KhpA is an RNA-binding protein from Bacillota. The site considered here spans helices, a loop between them and neighbouring strands, and it is rich in basic side chains.

The target sequence is: MLELIKFVVGTFADDPDAAEYEVTENGNAVTVKITLPESDMGKVIGRQGKIAKALRTIVRAGGLKENKKYNIEIAERGEKV

The starting binder, an antibody Fv, is: VH: QVQLLESGAVLARPGTSVKISCKASGFSFKYSFLHWVKQRPGQGLEWIGGNDLKKGVVMYDPKFQGRVTITADTSTSTVFMELSSLRSEDTAVYYCARLTAKGFAYWGQGTLVTVSS VL: DIQMTQSPSSLSASVGDRVTITCKASQDIDDDLSWYQQKPEKAPKSLIYYADNLVDGVPSRFSGSGSGTDYTLTISSLQPEDFATYYCLQLDSDPWTFGGGTKVEIK

Computed backbone of the complex, before any changes:
């Protein structure tokens, strides 16, 4: 699953090597936090937000095959949680 | 800390123009998405338009097209909204808001524009 | 344009009540719906994005649900600070449109 997520990010990001990924598992729930540089946030916000939605749809469908619930969290670099 | 500081209240006459500002701090202005939202007294929220600052593209609700101009000054991290040919129904609070991956997460304090005849 | 029909326009409730607010879109908005809370003379505050994702720092008594054209905001146990006006917003198609709002008043 993470390799697919990285592949999709690589198709739209100007700086894919700056993207960071954190995977947190709690039972069947899997959260993938994707941290993007500010320059790539436009690919996931506003009119371009359909890329993020497509990614959420793909990982939810794939998660059903794995008996897991995948959640995508997208964060901006420099935004600490 | 993210801040959106709007310009002060304005009294204007019908048929004139008003230009209000929103000064941003605490985030990278040049990659941000800054939008304007109208609220008439006692009424709901209405999206006006917004600016994709990286691309330099502005989008507008067609109902405001031709009367609203949204601009930006990167050197001062400030977005502007100019509304021309003012009418009484333009009396409202105008909010600037920053769009993030989590929706409109940050809002200015609002600018009251009063159009009096 | 996508019309967002929000209901009810107002309601009266007591502390501890379960409150349900709905938004119906005139077409499928692909879960791209957010919820905002606004108190008098204050800017709106974001509660929920992408139909069911809770914004950090928002109490867990708030939840979102729905898909397609029909979306719901639920407050499981109303608190005194929750008396406010609530708005939905679709971000799927230009122009972006808010619902008409739901005023939640103390009974």
């Amino acid at each position: 699953m993470l390799e697919l997520i990285k592949f999709v990010v690589g198709t739209f990001a100007d700086d894919p090597d700056a993207a960071e990924y954190e995977v947190t598992e709690n039972g069947n729930a899997v959260t993938v936090k994707i941290t993007l540089p500010e320059s790539d946030m436009g690919k996931v916000i506003g009119r371009q937000g359909k890329i993020a939605k497509a990614l959420r749809t793909i990982v939810r469908a794939g998660g059903l095959k794995e008996n897991k619930k995948y959640n995508i969290e997208i964060a901006e670099r420099g935004e600490k949680v | 800390q993210v801040q959106l500081l709007e310009s002060g209240a304005v009294l204007a006459r019908p048929g004139t123009s008003v230009k209000i500002s929103c000064k941003a701090s605490g985030f990278s202005f040049k990659y941000s998405f800054l939008h304007w939202v109208k609220q008439r007294p006692g009424q709901g929220l209405e999206w006006i338009g917004g600016n994709d600052l990286k691309k330099g593209v502005v989008m507008y609700d067609p109902k405001f097209q031709g009367r609203v101009t949204i601009t930006a000054d990167t050197s001062t991290s400030t977005v502007f909204m100019e509304l021309s040919s003012l009418r009484s129904e333009d009396t409202a609070v105008y909010y600037c808001a920053r769009l993030t991956a989590k929706g409109f997460a940050y809002w200015g304090q609002g600018t009251l524009v009063t159009v009096s005849s | 344009d996508i019309q967002m029909t929000q209901s009810p326009s107002s309601l009266s409730a007591s502390v501890g009540d379960r409150v349900t607010i709905t938004c119906k879109a005139s077409q499928d908005i692909d879960d791209d719906l957010s919820w905002y809370q606004q108190k008098p003379e204050k800017a709106p505050k974001s509660l929920i994005y992408y139909a069911d994702n809770l914004v950090d720092g928002v109490p867990s008594r708030f939840s979102g649900s729905g898909s397609g054209t029909d979306y719901t905001l639920t407050i499981s146990s109303l608190q005194p600070e929750d008396f406010a006006t609530y708005y939905c917003l679709q971000l799927d198609s230009d122009p972006w449109t808010f619902g008409g709002g739901t005023k939640v008043e103390i009974k």

Binder residues are marked HC (heavy chain) or LC (light chain), and unmarked residues belong to the target. Numbering runs sequentially along each chain. Nothing here has been measured: every structure and every effect on binding is a prediction.

Mutating HC Lys55 to Asn makes predicted binding essentially no different. This CDR-H2 lysine only grazes Gln48, and asparagine finds no lasting partner, so there seems little to lose or gain. The starting design remains the running best.

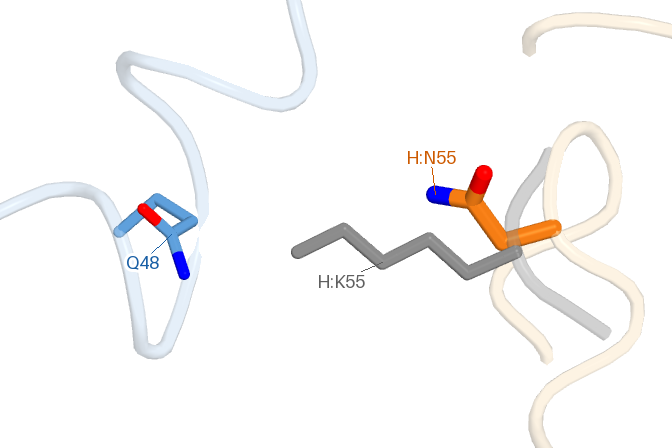
HC Lys55 to Asn near Gln48, with the old side chain gray, the new one orange and the target's residues blue. Dashes in these pictures mark polar contacts in a single prediction; a bond that most other predictions lack is treated as absent in the text.

Introduced into the binder, HC Ala101 to Arg gives a predicted affinity that is compromised, and the mutation is dropped. The CDR-H3 alanine rests against Ile74, whereas the arginine variant cannot be placed reliably. A long, charged side chain probably fits poorly against this hydrophobic spot.

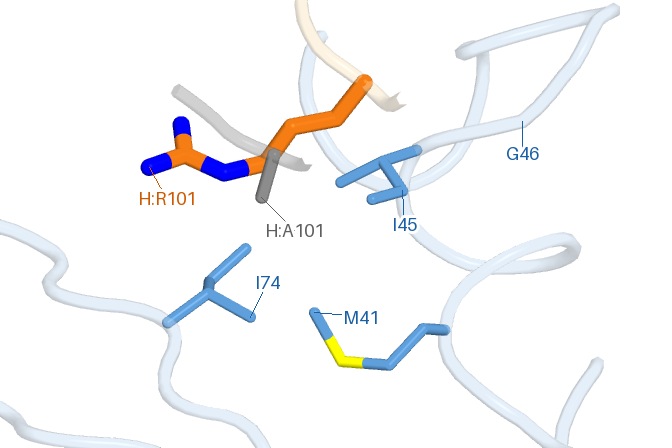
HC Ala101 to Arg, with Met41, Ile45, Gly46 and Ile74.

With HC Phe33 to Glu, HC Lys55 to Glu and LC Tyr50 to Phe, the modelled grip on the target tightens greatly. The binder shifts position. HC Glu33 hydrogen-bonds to the Gln48 backbone, where phenylalanine had covered Gly42 and Ile45. HC Glu55 trades a glancing contact with Gln48 for a salt bridge to Arg47. LC Phe50 keeps the tyrosine's contact with Arg56 and also lies against Arg60, hydrogen-bonding to it through its own backbone. Acids plausibly suit this basic surface, though the credit cannot be divided here. This variant becomes the running best.

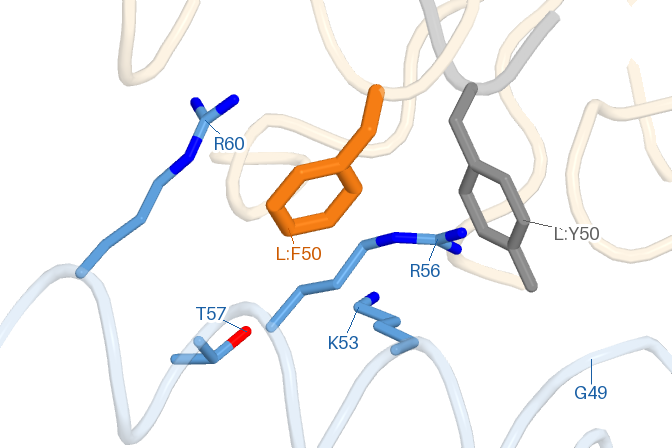
LC Tyr50 to Phe, with Lys53, Arg56, Thr57 and Arg60.

HC Phe104 to Leu is flagged as probably tighter than the running best, and is carried forward. Neither residue steadily touches the target. Elsewhere, HC Tyr31 regains contact with Glu38, while the salt bridges from HC Arg98 to Glu76 and HC Lys102 to Glu73 disappear. The effect may be indirect, through the shape of CDR-H3.

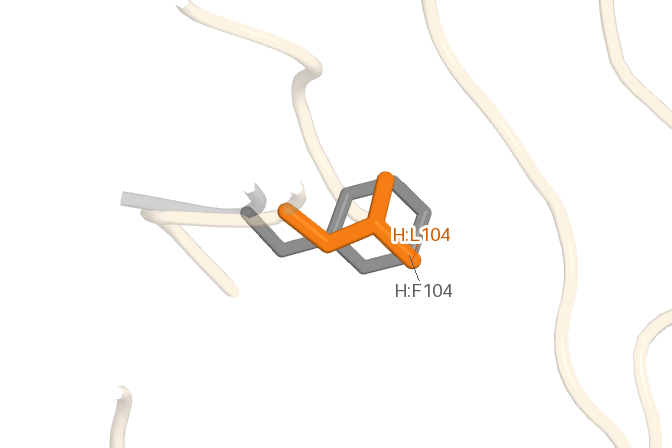
HC Phe104 to Leu, with no target residue close enough to draw.

HC Tyr106 to Trp leaves predicted binding about the same and is not kept. The tyrosine skims Glu79, and tryptophan makes no stable contact. HC Arg98 recovers its bridge to Glu76 as HC Tyr31 leaves Glu38, changes that may offset each other.

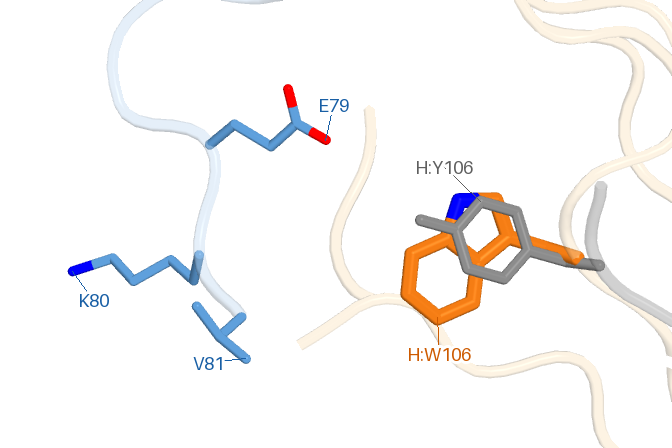
HC Tyr106 to Trp, with Glu79, Lys80 and Val81.

Together, HC Asp52 to Tyr, HC Val57 to Lys and LC Phe50 to Tyr give a computed affinity that is severely compromised, so none is kept. HC Tyr52 still touches Arg47 and hydrogen-bonds to the Gly42 backbone, and LC Tyr50 bonds to Thr57. However, Arg47 loses its salt bridges to both HC Asp52 and HC Glu55, and now has HC Lys57 beside it. Removing an acid and adding a base next to an arginine is the likely problem.

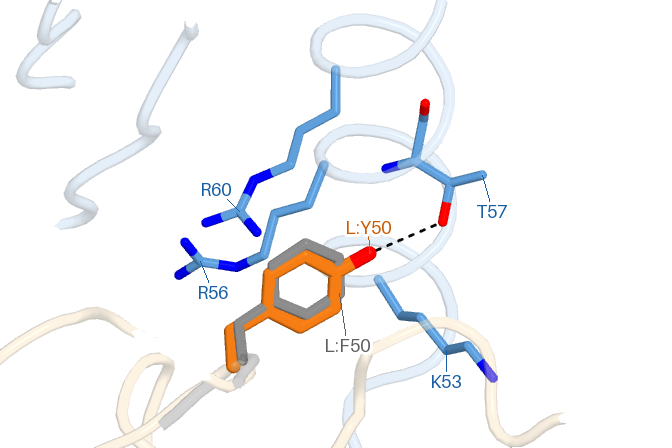
LC Phe50 to Tyr, with Lys53, Arg56, Thr57 and Arg60.

The predicted grip of the HC Glu55 to Asn variant loosens. The salt bridge to Arg47 dwindles to a faint touch. Asparagine was earlier no better than lysine here, which suggests that the position rewards negative charge specifically. The glutamate stays.

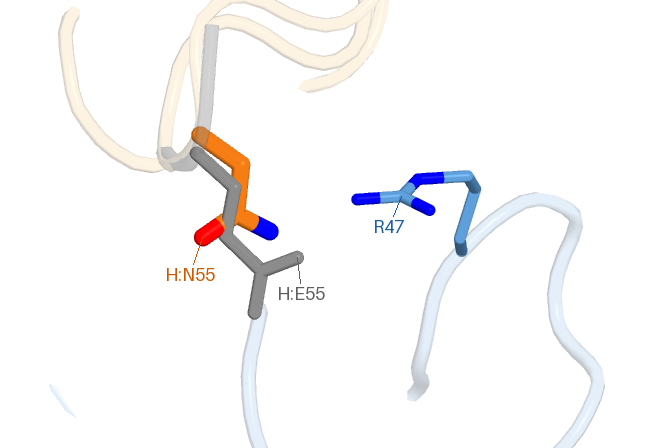
HC Glu55 to Asn beside Arg47.

HC Tyr106 to Ile comes out as probably tighter than the running best, and replaces it. Like tryptophan, isoleucine gives up the slight contact with Glu79 and makes no steady new one. The contacts do not explain this gain.

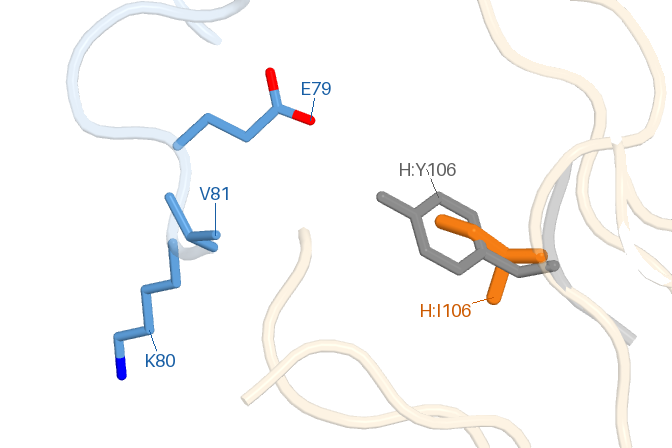
HC Tyr106 to Ile, with Glu79, Lys80 and Val81.

Combining HC Tyr31 to Thr, HC Glu33 to Trp and HC Ala101 to Trp makes predicted binding much weaker, and the variant is discarded. No reliable complex emerges. In the running best, HC Tyr31 meets Ser39, HC Glu33 engages Arg47 and Gln48, and HC Ala101 nestles against Ile45 and Ile74 while its backbone bonds to Arg56. Crowding at HC 101 would agree with the arginine result, but any of these mutations could contribute.

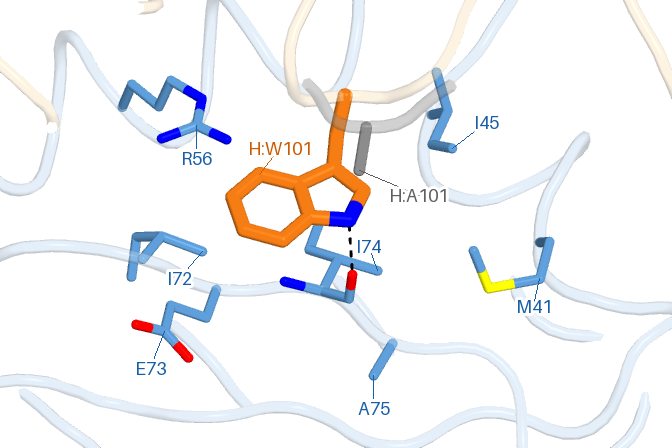
HC Ala101 to Trp, with Met41, Ile45, Arg56 and Ile74.

Introduced together, HC Ser28 to Lys, HC His35 to Ser and HC Lys54 to Gln lower the expected affinity and are set aside. HC 28 loses its backbone hydrogen bond to Glu38, HC 35 its light touch on Gln48, and HC 54 its close fit against Gly42 and Lys43. Arg47 also loses its bridge to HC Asp52 and its contact with HC Glu33. New contacts with Gln48 apparently do not compensate.

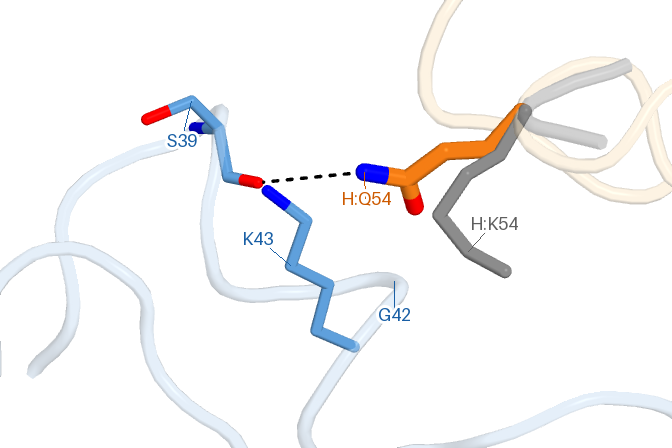
HC Lys54 to Gln, with Ser39, Gly42 and Lys43.

With HC Lys54 to Ile, HC Val57 to Ile and LC Phe50 to Tyr, the modelled grip loosens, and the running best stands. HC Ile54 keeps Gly42 but not Lys43, while HC Ile57 lies against Arg47 as valine did. LC Tyr50 hydrogen-bonds to Thr57 in place of Arg60. The bridge from HC Asp52 to Arg47 is again lost, a possible cause.

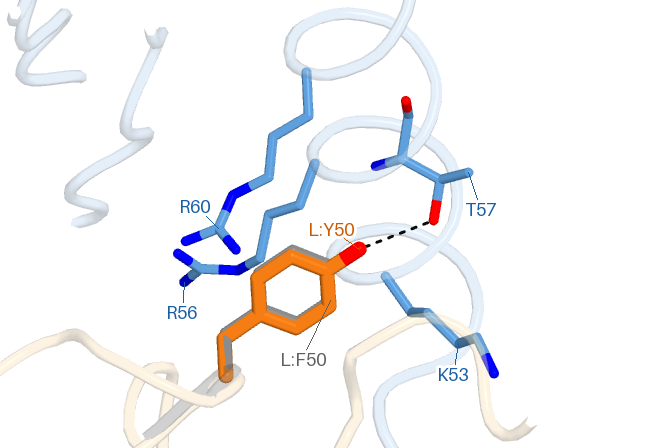
LC Phe50 to Tyr, with Lys53, Arg56, Thr57 and Arg60.

The combination of HC Val57 to Ile, LC Asp31 to Glu and LC Phe50 to Tyr is probably looser than the running best and is not adopted. HC Ile57 still meets Arg47, and LC Glu31 preserves the salt bridge to Arg60. LC Tyr50 leaves Arg60 for Lys53 and Thr57, LC Tyr49 loses Arg56, and the HC Asp52 bridge breaks. The mutations shared with the previous variant are suspects, but neither is isolated.

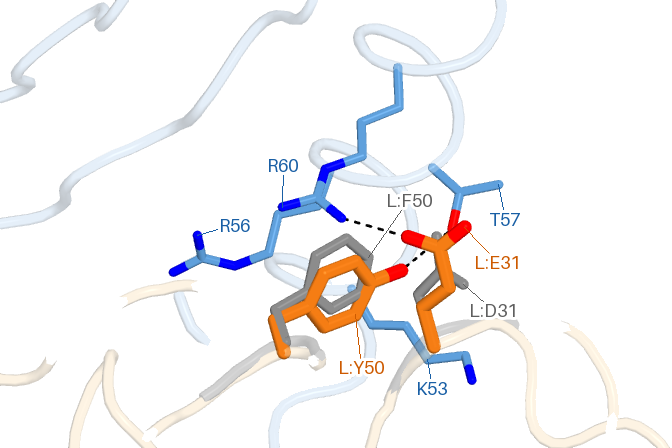
LC Phe50 to Tyr and LC Asp31 to Glu, with Lys53, Arg56, Thr57 and Arg60.

Pairing LC Phe50 to Leu with LC Asp52 to Ser makes computed binding weaker, so both original residues stay. Leucine reaches Arg56 but not Arg60, and serine forfeits the aspartate's salt bridges to Arg60 and Lys69. LC Asp30 takes over from LC Asp31 at Arg60, seemingly without making up the loss. A flat ring flanked by acids appears to suit these arginines.

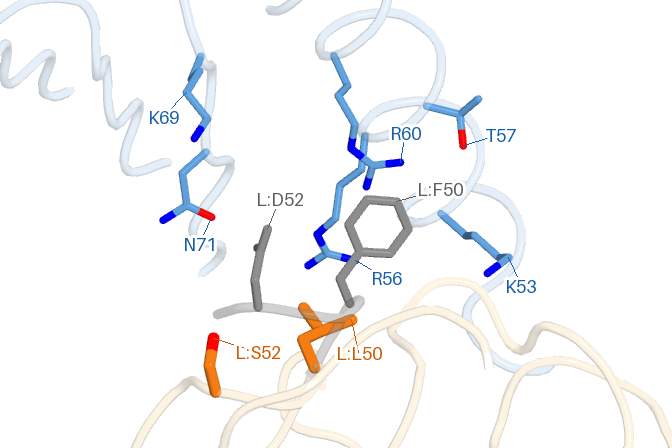
LC Phe50 to Leu and LC Asp52 to Ser, with Arg56, Arg60 and Lys69.

In combination, HC Phe27 to Gly, HC Lys102 to Tyr and LC Asp31 to Tyr give a predicted affinity that is compromised, and they are dropped. Both HC positions, near Glu38 and Glu73 respectively, remain marginal to the interface. LC Tyr31 leans on Arg60 but cannot form the aspartate's salt bridge. That is the clearest loss, although glycine may also unsettle CDR-H1.

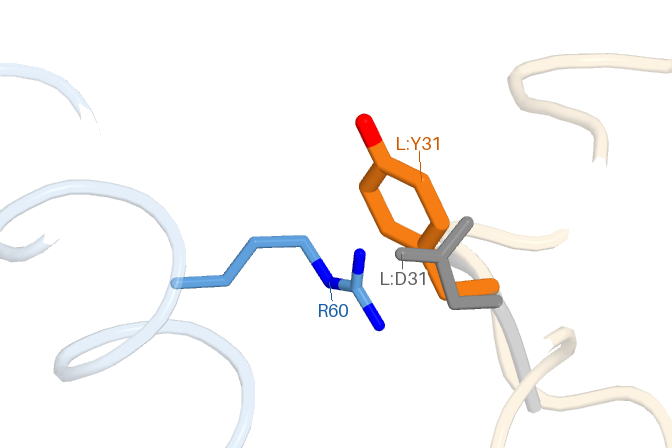
LC Asp31 to Tyr beside Arg60.

The expected grip of the variant with HC Leu99 to Gly, LC Tyr49 to Ser and LC Ser93 to Thr loosens sharply, and it is rejected. Its position on the target is uncertain. HC Leu99 had supported Gln48 and the framework residue LC Tyr49 had lain against Arg56, while LC Ser93 had no steady partner. Shrinking the contacting side chains plausibly removes needed packing.

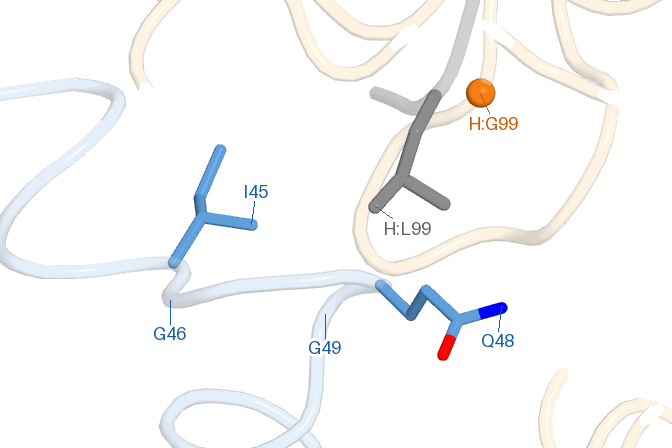
HC Leu99 to Gly, with Ile45, Gly46, Gln48 and Gly49.

HC Tyr31 to Arg with HC Met59 to Phe is flagged as probably tighter, and becomes the running best. The arginine keeps the contact with Ser39 and adds a salt bridge to Glu38, which HC Ser28 releases. Phenylalanine covers Arg47 and Gln48 as methionine did. Either the new charge pair or the broader ring could account for the gain.

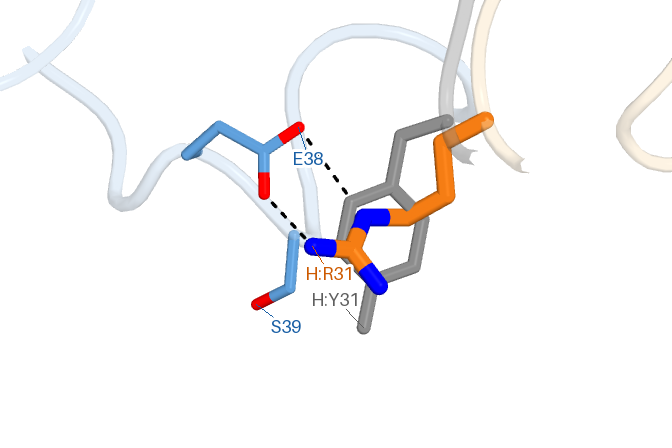
HC Tyr31 to Arg, with Glu38 and Ser39.

LC Asp30 to Leu makes predicted binding much the same and is not retained. Both side chains merely brush Lys53 and Thr57, so this acid appears dispensable.

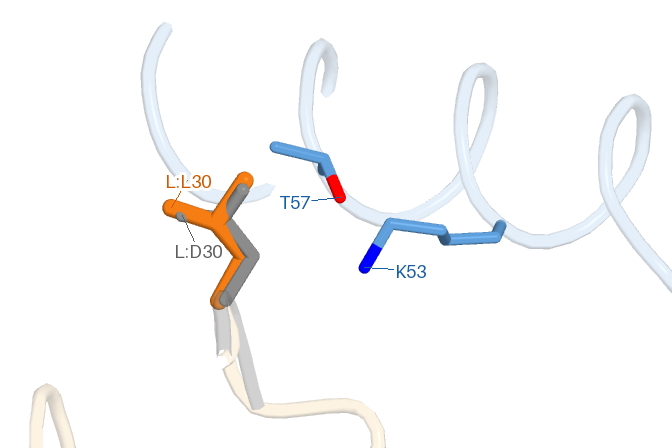
LC Asp30 to Leu, with Lys53 and Thr57.

The best design overall carries HC Arg31, HC Glu33, HC Glu55, HC Phe59, HC Leu104, HC Ile106 and LC Phe50. It is predicted to bind far better than the start, with a confidently modelled interface.

Its sequence is: VH: QVQLLESGAVLARPGTSVKISCKASGFSFKRSELHWVKQRPGQGLEWIGGNDLKEGVVFYDPKFQGRVTITADTSTSTVFMELSSLRSEDTAVYYCARLTAKGLAIWGQGTLVTVSS VL: DIQMTQSPSSLSASVGDRVTITCKASQDIDDDLSWYQQKPEKAPKSLIYFADNLVDGVPSRFSGSGSGTDYTLTISSLQPEDFATYYCLQLDSDPWTFGGGTKVEIK

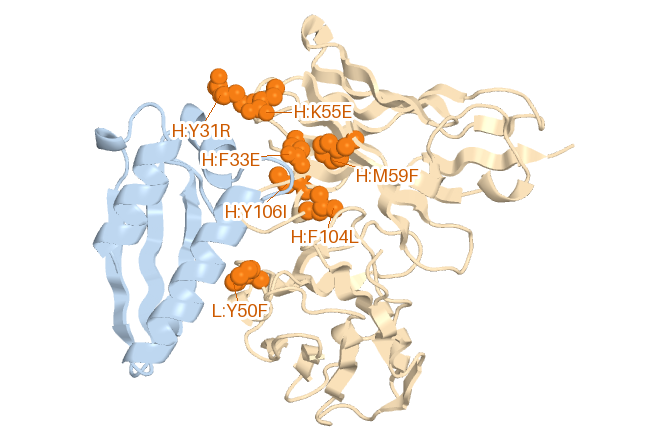
The whole final complex, with the target pale blue, the binder pale orange and the side chains that differ from the start as orange spheres.

The predictions favor a binder that answers this target's basic residues with well-placed acids. Arg47 is enclosed by HC Glu33, HC Asp52 and HC Glu55, with hydrophobic support from HC Val57 and HC Phe59. LC Asp31 and LC Asp52 pair with Arg60, the latter also with Lys69, and LC Asp32 and LC Asp92 pair with Lys53. At the acidic Glu38, HC Arg31 supplies the opposite charge.

They also favor the rings of LC Tyr49 and LC Phe50 against Arg56, the bulk of HC Leu99 against Gln48, and a small residue at HC 101 beside Ile45 and Ile74. Aliphatic residues do well at HC 104 and HC 106, for reasons the contacts leave open. Avoid enlarging HC 101 or stripping acids from around Arg47 and Arg60. Treat tyrosine at LC 50 with caution too: despite its hydrogen bond to Thr57, every combination that restores it is predicted to bind more weakly.